# Fitting a minibinder to an actinomycete peptidase inhibitor

How can a helical protein grip a surface that mixes aromatic rings, charges and polar loops? Nonpolar groups can be sheltered from water, but buried polar groups need new hydrogen-bond partners. Our target, a peptidase inhibitor from Actinomycetes, poses this problem to an 89-residue minibinder. All structures and outcomes here are computed predictions, not measurements.

Target sequence: MRLFKALPATLGLVALATVAPATVAQAAPASQEGDVSITAYSDCPSGWFCAWEHAGGQGRMVRFQTGSADLRGQNFNDQISSVWNRTNSIWCTYLDINYRGEGWRVSSGWQGNTSVYNRNDNISSLRDC

Starting binder: SRAEPARQFQYFVRNPEVAEASPAFARLVQEIDQKLDARVAELRAELERLGEQGLMSAADRKAEFKRQENQLARELFEERQRSWIELQQ

The two are predicted to dock like this:
Amino acid sequence: MRLFKALPATLGLVALATVAPATVAQAAPASQEGDVSITAYSDCPSGWFCAWEHAGGQGRMVRFQTGSADLRGQNFNDQISSVWNRTNSIWCTYLDINYRGEGWRVSSGWQGNTSVYNRNDNISSLRDC
Amino acid sequence: SRAEPARQFQYFVRNPEVAEASPAFARLVQEIDQKLDARVAELRAELERLGEQGLMSAADRKAEFKRQENQLARELFEERQRSWIELQQ
Repeated sequence: MRLFKALPATLGLVALATVAPATVAQAAPASQEGDVSITAYSDCPSGWFCAWEHAGGQGRMVRFQTGSADLRGQNFNDQISSVWNRTNSIWCTYLDINYRGEGWRVSSGWQGNTSVYNRNDNISSLRDC
Repeated sequence: SRAEPARQFQYFVRNPEVAEASPAFARLVQEIDQKLDARVAELRAELERLGEQGLMSAADRKAEFKRQENQLARELFEERQRSWIELQQ
């Protein structure tokens, strides 16, 4: 069993193999720990309505083509802080689930923080309208 | 009079598509969004430094980020209201 010498110390290949992930993945995910995703609005594909848990398109993102009657299903209820409507339609957001409560008709192309219209962290449902 | 612009501000907040038709209000919204994004980026960088120095745990940094982000959003919303009233004087 000559391999055990190469396994523990010399085959530190396990440690060396992690070099590649460290150079690429750690540059991007180094900020993930603090909920500080560097991913800006550009993660939103054309044709989608996108929402983020933090201002400026930061944090977790969820995307829709038809909507959600209850954002708890996406683990996003009362968490939306920024949006980008990349669809060709108006999208309606609501303060309550099931499309109830005060609405906001989000124009096609609108990108920004929900706090500017006093809807930060309080949207509960939304849909193409 | 400050009462009339204050009422108009609240109407715009309740009716964003009407607010979007006001070029002056739309510019103010854009300016405040840029300020919020910049302040949040500074906050993120500061909390990241505290984490790198071992002064604040990851869980505490996440909670503090959300708390301070929400405070900044409220402060800049209030600044927008004040700025709108002054612009209409």

The binder's first two helices lie near target W104, R105 and Y117, while helices 3 and 4 meet the target around H54, N113 and D121. Each mutant is made from the reference, the best design so far, and compared with it.

## P16V and L36F

Problem: What happens with valine in helix 2 and a bulky ring in helix 3?

Solution: The mutant ranks far worse. P16 originally rests against target W104, Y117 and R119, and L36 against target A55 and N113. The mutant cannot be placed reliably, so neither swap can be singled out.

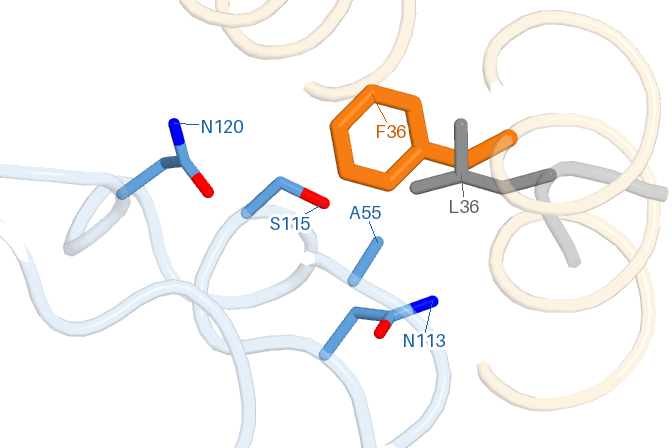
L36F near target A55 and N113, with the old side chain gray, the new one orange and target residues blue. Only one of the repeated predictions is pictured each time, with dashes for its possible hydrogen bonds; only those that persist from model to model count as bonds in the text.

## P16G and E20H

Problem: How does helix 2 fare with glycine and histidine?

Solution: The modelled interface deteriorates sharply. Glycine only grazes target W104 and Y117, and position 20 moves its hydrogen bond from target S107 to Y117. Binder V13 and A19 also lose contacts, suggesting that the whole patch loosens.

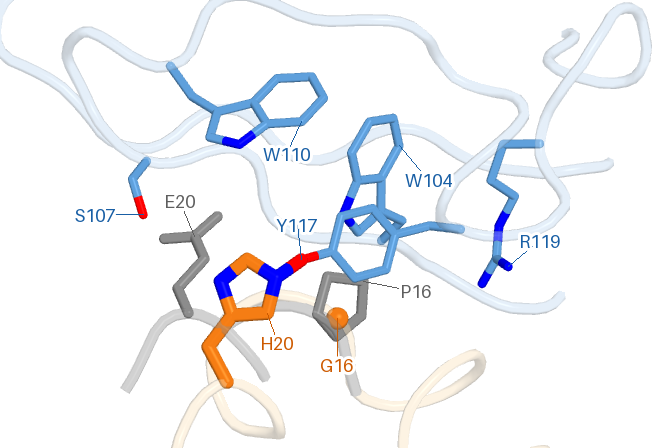
P16G and E20H near target W104, S107 and Y117.

## R61M

Problem: Does replacing a helix 4 arginine with uncharged methionine matter?

Solution: The ranking hardly moves, so the reference stays. Arginine has no lasting partner, and methionine merely brushes target V36.

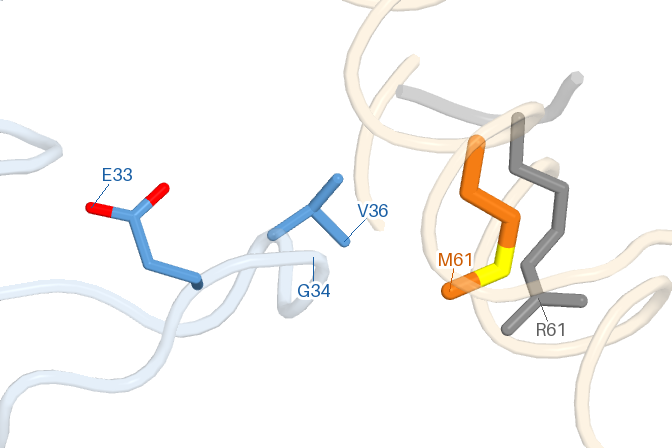
R61M near target E33, G34 and V36.

## K66N and E69Q

Problem: What if two charges on helix 4 become amides?

Solution: This pair ranks far worse. Q69 still meets target H54 and A55, though it trades its H54 hydrogen bond for one to target S81. N66, probably too short, loses lysine's salt bridge to target D121 and its hydrogen bonds to target S81 and the E53 backbone.

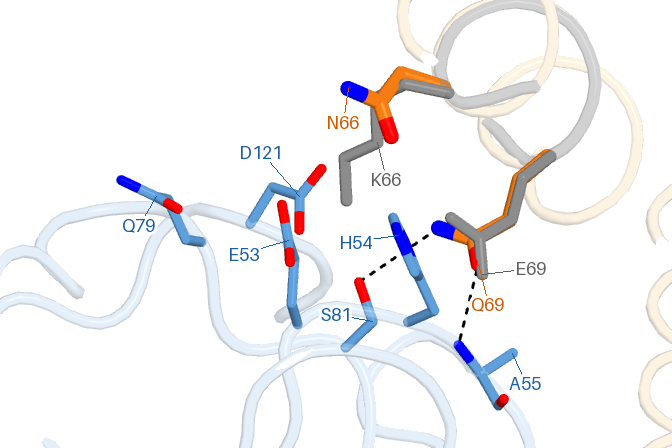
K66N and E69Q among target E53, H54, S81 and D121.

## L36A and A58K

Problem: Suppose we trim a helix 3 leucine and add lysine to helix 4?

Solution: The modelled interface deteriorates greatly. Alanine gives up leucine's packing against target A55 and N113, and binder D33 and D37 each lose a contact with that asparagine. Position 58 stays unengaged, making the trimmed leucine the likelier cause.

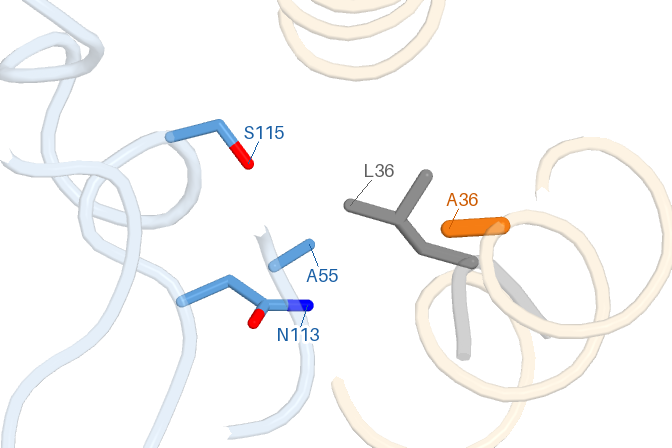
L36A near target A55, N113 and S115.

## R61L

Problem: What does leucine do at binder position 61?

Solution: It ranks about the same and is not kept. Like arginine, it finds no steady partner on the target.

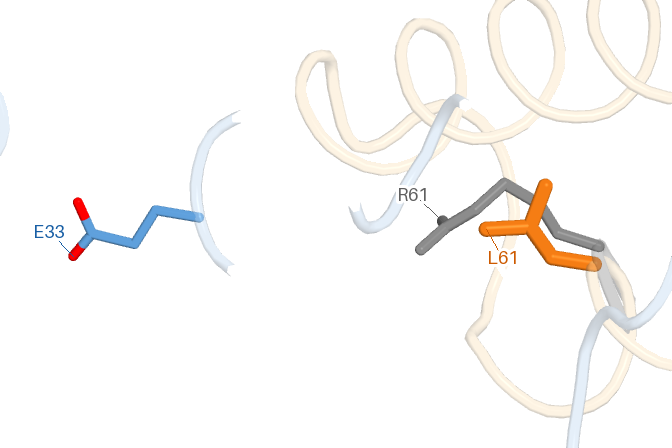
R61L near target E33.

## P16W and E20F

Problem: How do two aromatic rings on helix 2 suit the target's aromatic patch?

Solution: They rank far worse. W16 lies against target G103 and W104, and F20 exchanges the bond to target S107 for packing against Y117. However, the binder shifts, and its V13 and A19 leave that tyrosine, so the new contacts may come at the expense of old ones.

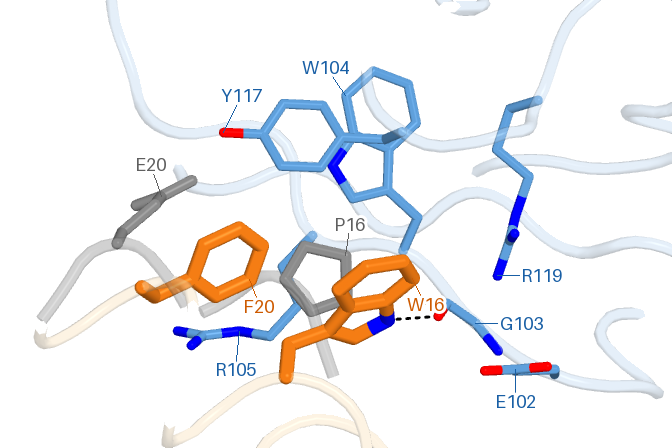
P16W and E20F near target G103, W104 and Y117, with the old binder overlaid on the new pose.

## K62N

Problem: And if another helix 4 lysine becomes asparagine?

Solution: The modelled interface holds steady, and the reference remains. The lysine only skims target E33, so there is apparently little to lose.

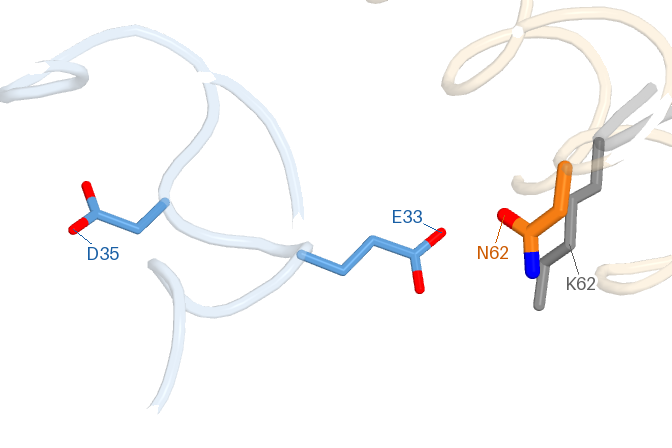
K62N near target E33 and D35.

## A58N and R61M

Problem: What comes of pairing asparagine with the earlier methionine on helix 4?

Solution: The rank is essentially unchanged, and neither swap is kept. Neither position engages the target consistently, before or after.

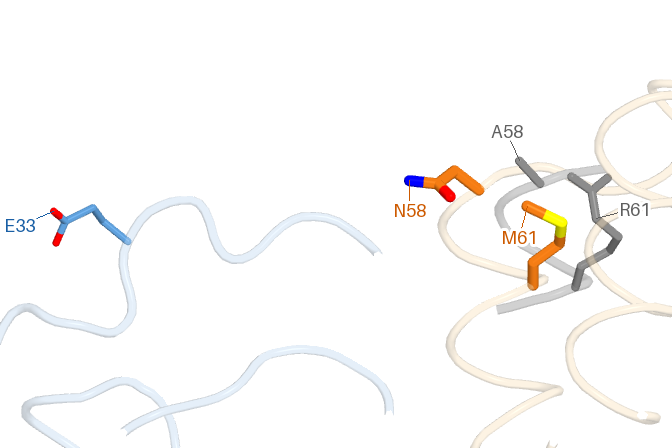
A58N and R61M near target E33.

## V13I

Problem: Does one extra carbon in helix 1 register?

Solution: The mutant ranks level with the reference, which stays. Isoleucine reproduces valine's packing against target Y117 and its backbone hydrogen bond to target R119.

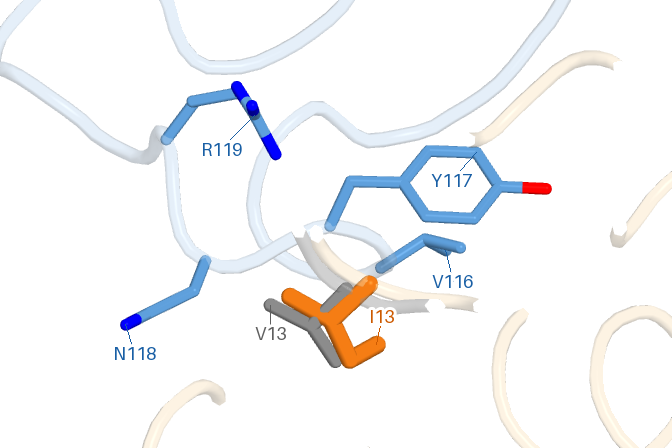
V13I near target Y117 and R119.

## E69F

Problem: Can phenylalanine stand in for glutamate in helix 4?

Solution: The swap ranks far worse. Glutamate hydrogen-bonds to target H54 and the A55 backbone, whereas the ring can only lean on A55. The binder shifts, and its K66 and N70 each lose a bond, suggesting that this loop needs a polar partner.

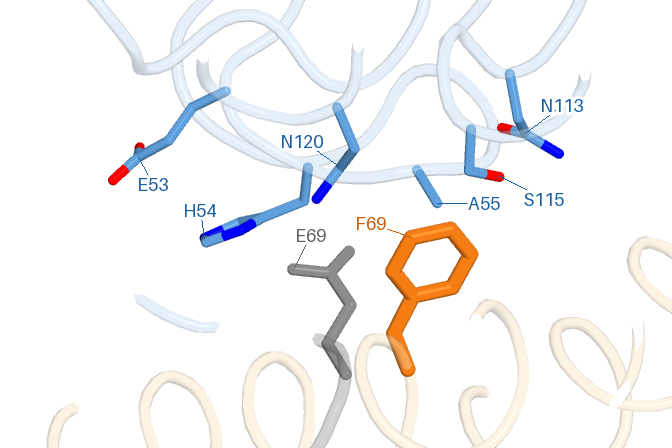
E69F near target H54 and A55.

## P16A and E48Q

Problem: What about alanine in helix 2 with glutamine in helix 3?

Solution: The pair ranks about the same and is set aside. Yet the binder moves, A16 loses proline's packing, and V13 and A19 part from target Y117, while Q48 only grazes target V36. The contacts do not explain this tolerance.

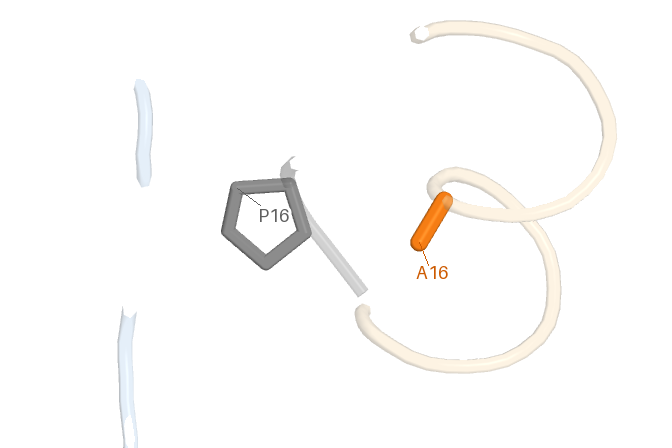
P16A, with the old binder overlaid on the new pose and no target residue close enough to draw.

## P16I

Problem: How does isoleucine alone fare in that proline's place?

Solution: The modelled interface deteriorates severely. Of proline's partners, isoleucine keeps only target Y117, which binder V13 and A19 leave as the pose shifts. The alanine mutant tolerates similar losses, so they cannot be the whole explanation.

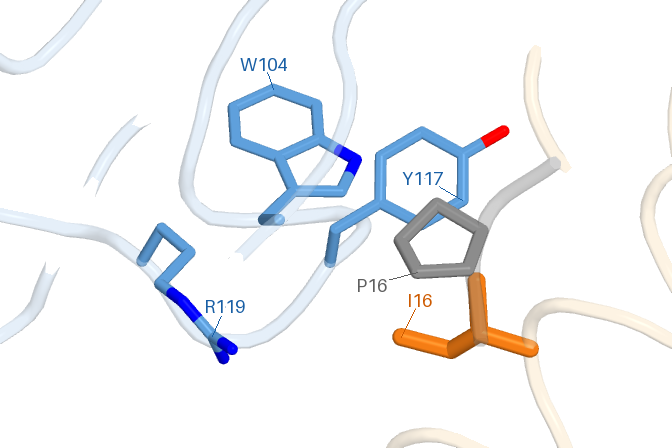
P16I near target W104, Y117 and R119.

## F25M and A58K

Problem: What follows from methionine in helix 3 and lysine in helix 4?

Solution: The ranking is much the same, leaving the reference in place. Position 25 loses a faint touch on target Y117, and K58 has no steady partner. Tolerance of A58K here further implicates L36A in the earlier pair.

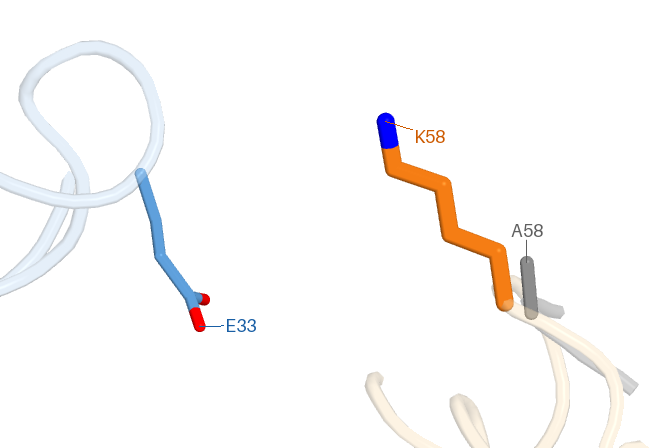
A58K near target E33.

## E17Y and V29I

Problem: Suppose helix 2 gains a tyrosine and helix 3 an isoleucine?

Solution: The mutant ranks worse. I29 preserves the packing against target V116, but tyrosine cannot replace glutamate's salt bridge to target R105. That lost charge pair is the more plausible cause.

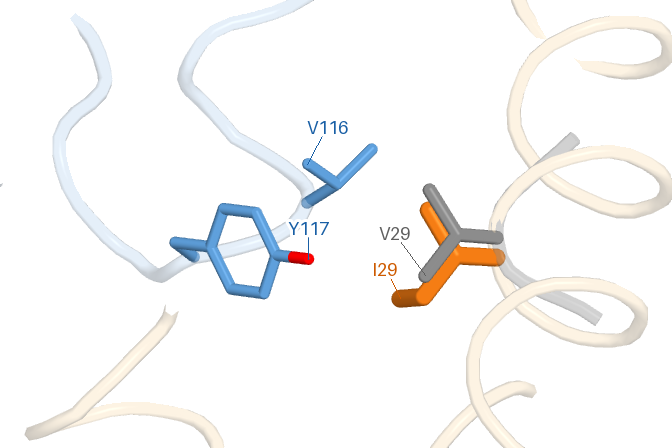
V29I near target V116 and Y117.

## V13L and D37N

Problem: What do leucine in helix 1 and an amide in helix 3 bring?

Solution: The modelled interface improves, and this mutant becomes the reference. L13 still rests on target Y117, though without the backbone bond to R119. N37 keeps aspartate's hydrogen bonds to target N113 and the G56 backbone. A neutral amide may be cheaper to bury, but neither swap is tested alone.

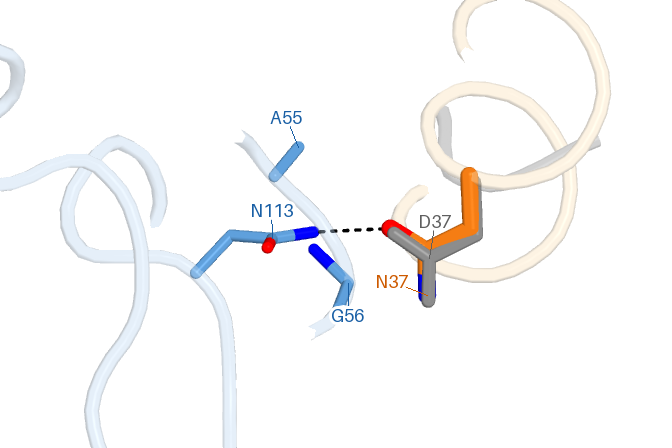
D37N near target A55, G56 and N113.

## I32Y

Problem: Does tyrosine in place of a helix 3 isoleucine change anything?

Solution: It ranks better and joins the reference. Neither side chain makes lasting contact with the target, so the contacts leave the gain unexplained.

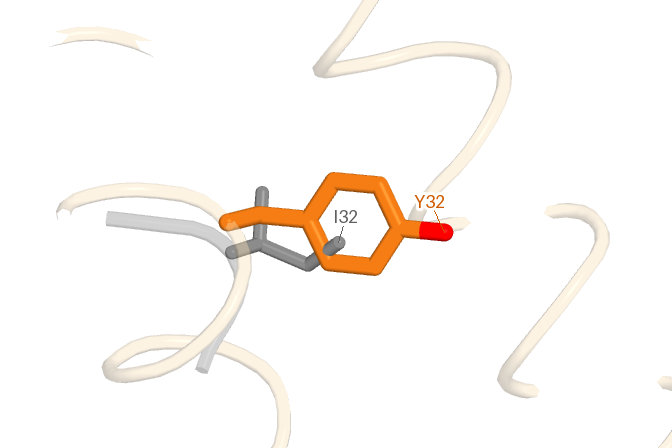
I32Y, with no target residue close enough to draw.

## P16G and R80Q

Problem: How does glycine in helix 2 fare alongside glutamine in helix 4?

Solution: The mutant ranks better, and both swaps carry forward. Q80 retains arginine's packing and hydrogen bond at target V116. G16 gives up proline's packing, but its backbone and that of binder R14 now bond to the backbone of target R105. Glycine is flexible and has the backbone NH that proline lacks, which may permit this pairing. Its poor showing with E20H suggests that context matters.

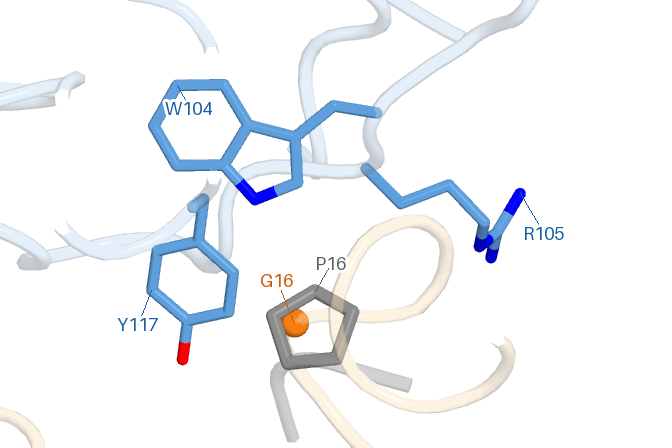
P16G near target W104, R105 and Y117.

## R14H and K66E

Problem: What if histidine enters helix 1 while a helix 4 charge reverses?

Solution: The result ranks about the same, so the reference stands. H14 adds a hydrogen bond to target E102. E66 loses lysine's hydrogen bonds and salt bridge and sits near the like charge of target E53. Gains and losses may cancel.

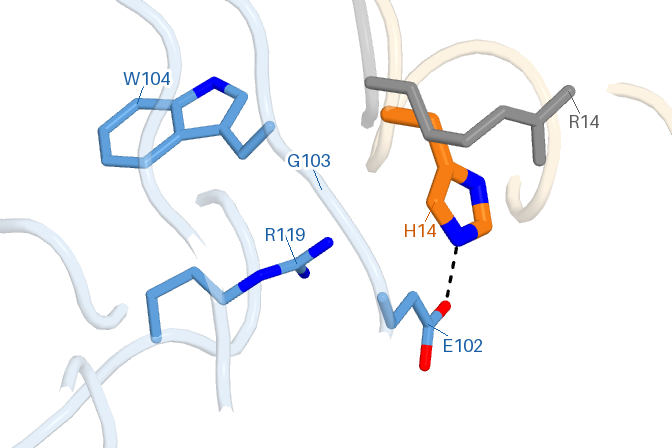
R14H near target E102, G103 and W104.

## What the target wants

The best design carries V13L, P16G, I32Y, D37N and R80Q. It ranks far better than the start, with a confidently predicted interface.

Final binder: SRAEPARQFQYFLRNGEVAEASPAFARLVQEYDQKLNARVAELRAELERLGEQGLMSAADRKAEFKRQENQLARELFEEQQRSWIELQQ

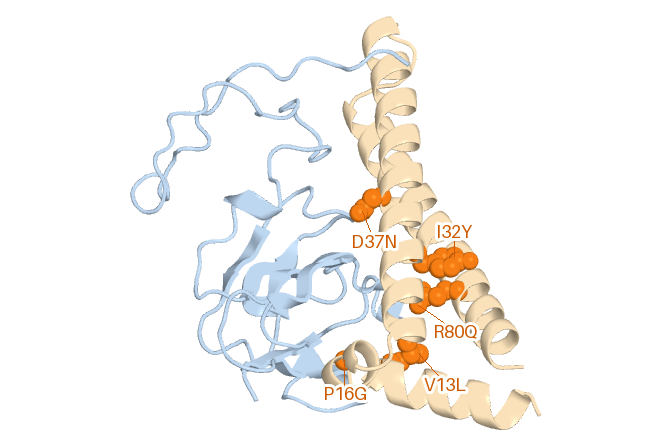
The final complex, with the target pale blue, the binder pale orange and side chains changed from the start as orange spheres.

The predictions favor nonpolar binder residues at 13, 19, 25, 29 and 77 around target V116 and Y117, and leucine at 36 against target A55 and N113. Polar partners complete the fit: binder D33 and N37 for target N113, E69 for target H54 and A55, and Q80 for the target V116 backbone. Binder K66 complements target D121, although reversing its charge is tolerated alongside R14H.

At target R105, the models favor an acid at binder position 17 and, in the final context, backbone pairing through G16. They argue against branched or bulky residues at 16 and phenylalanine at 69 and, less certainly because those swaps come in pairs, against rings at 20 or resizing L36.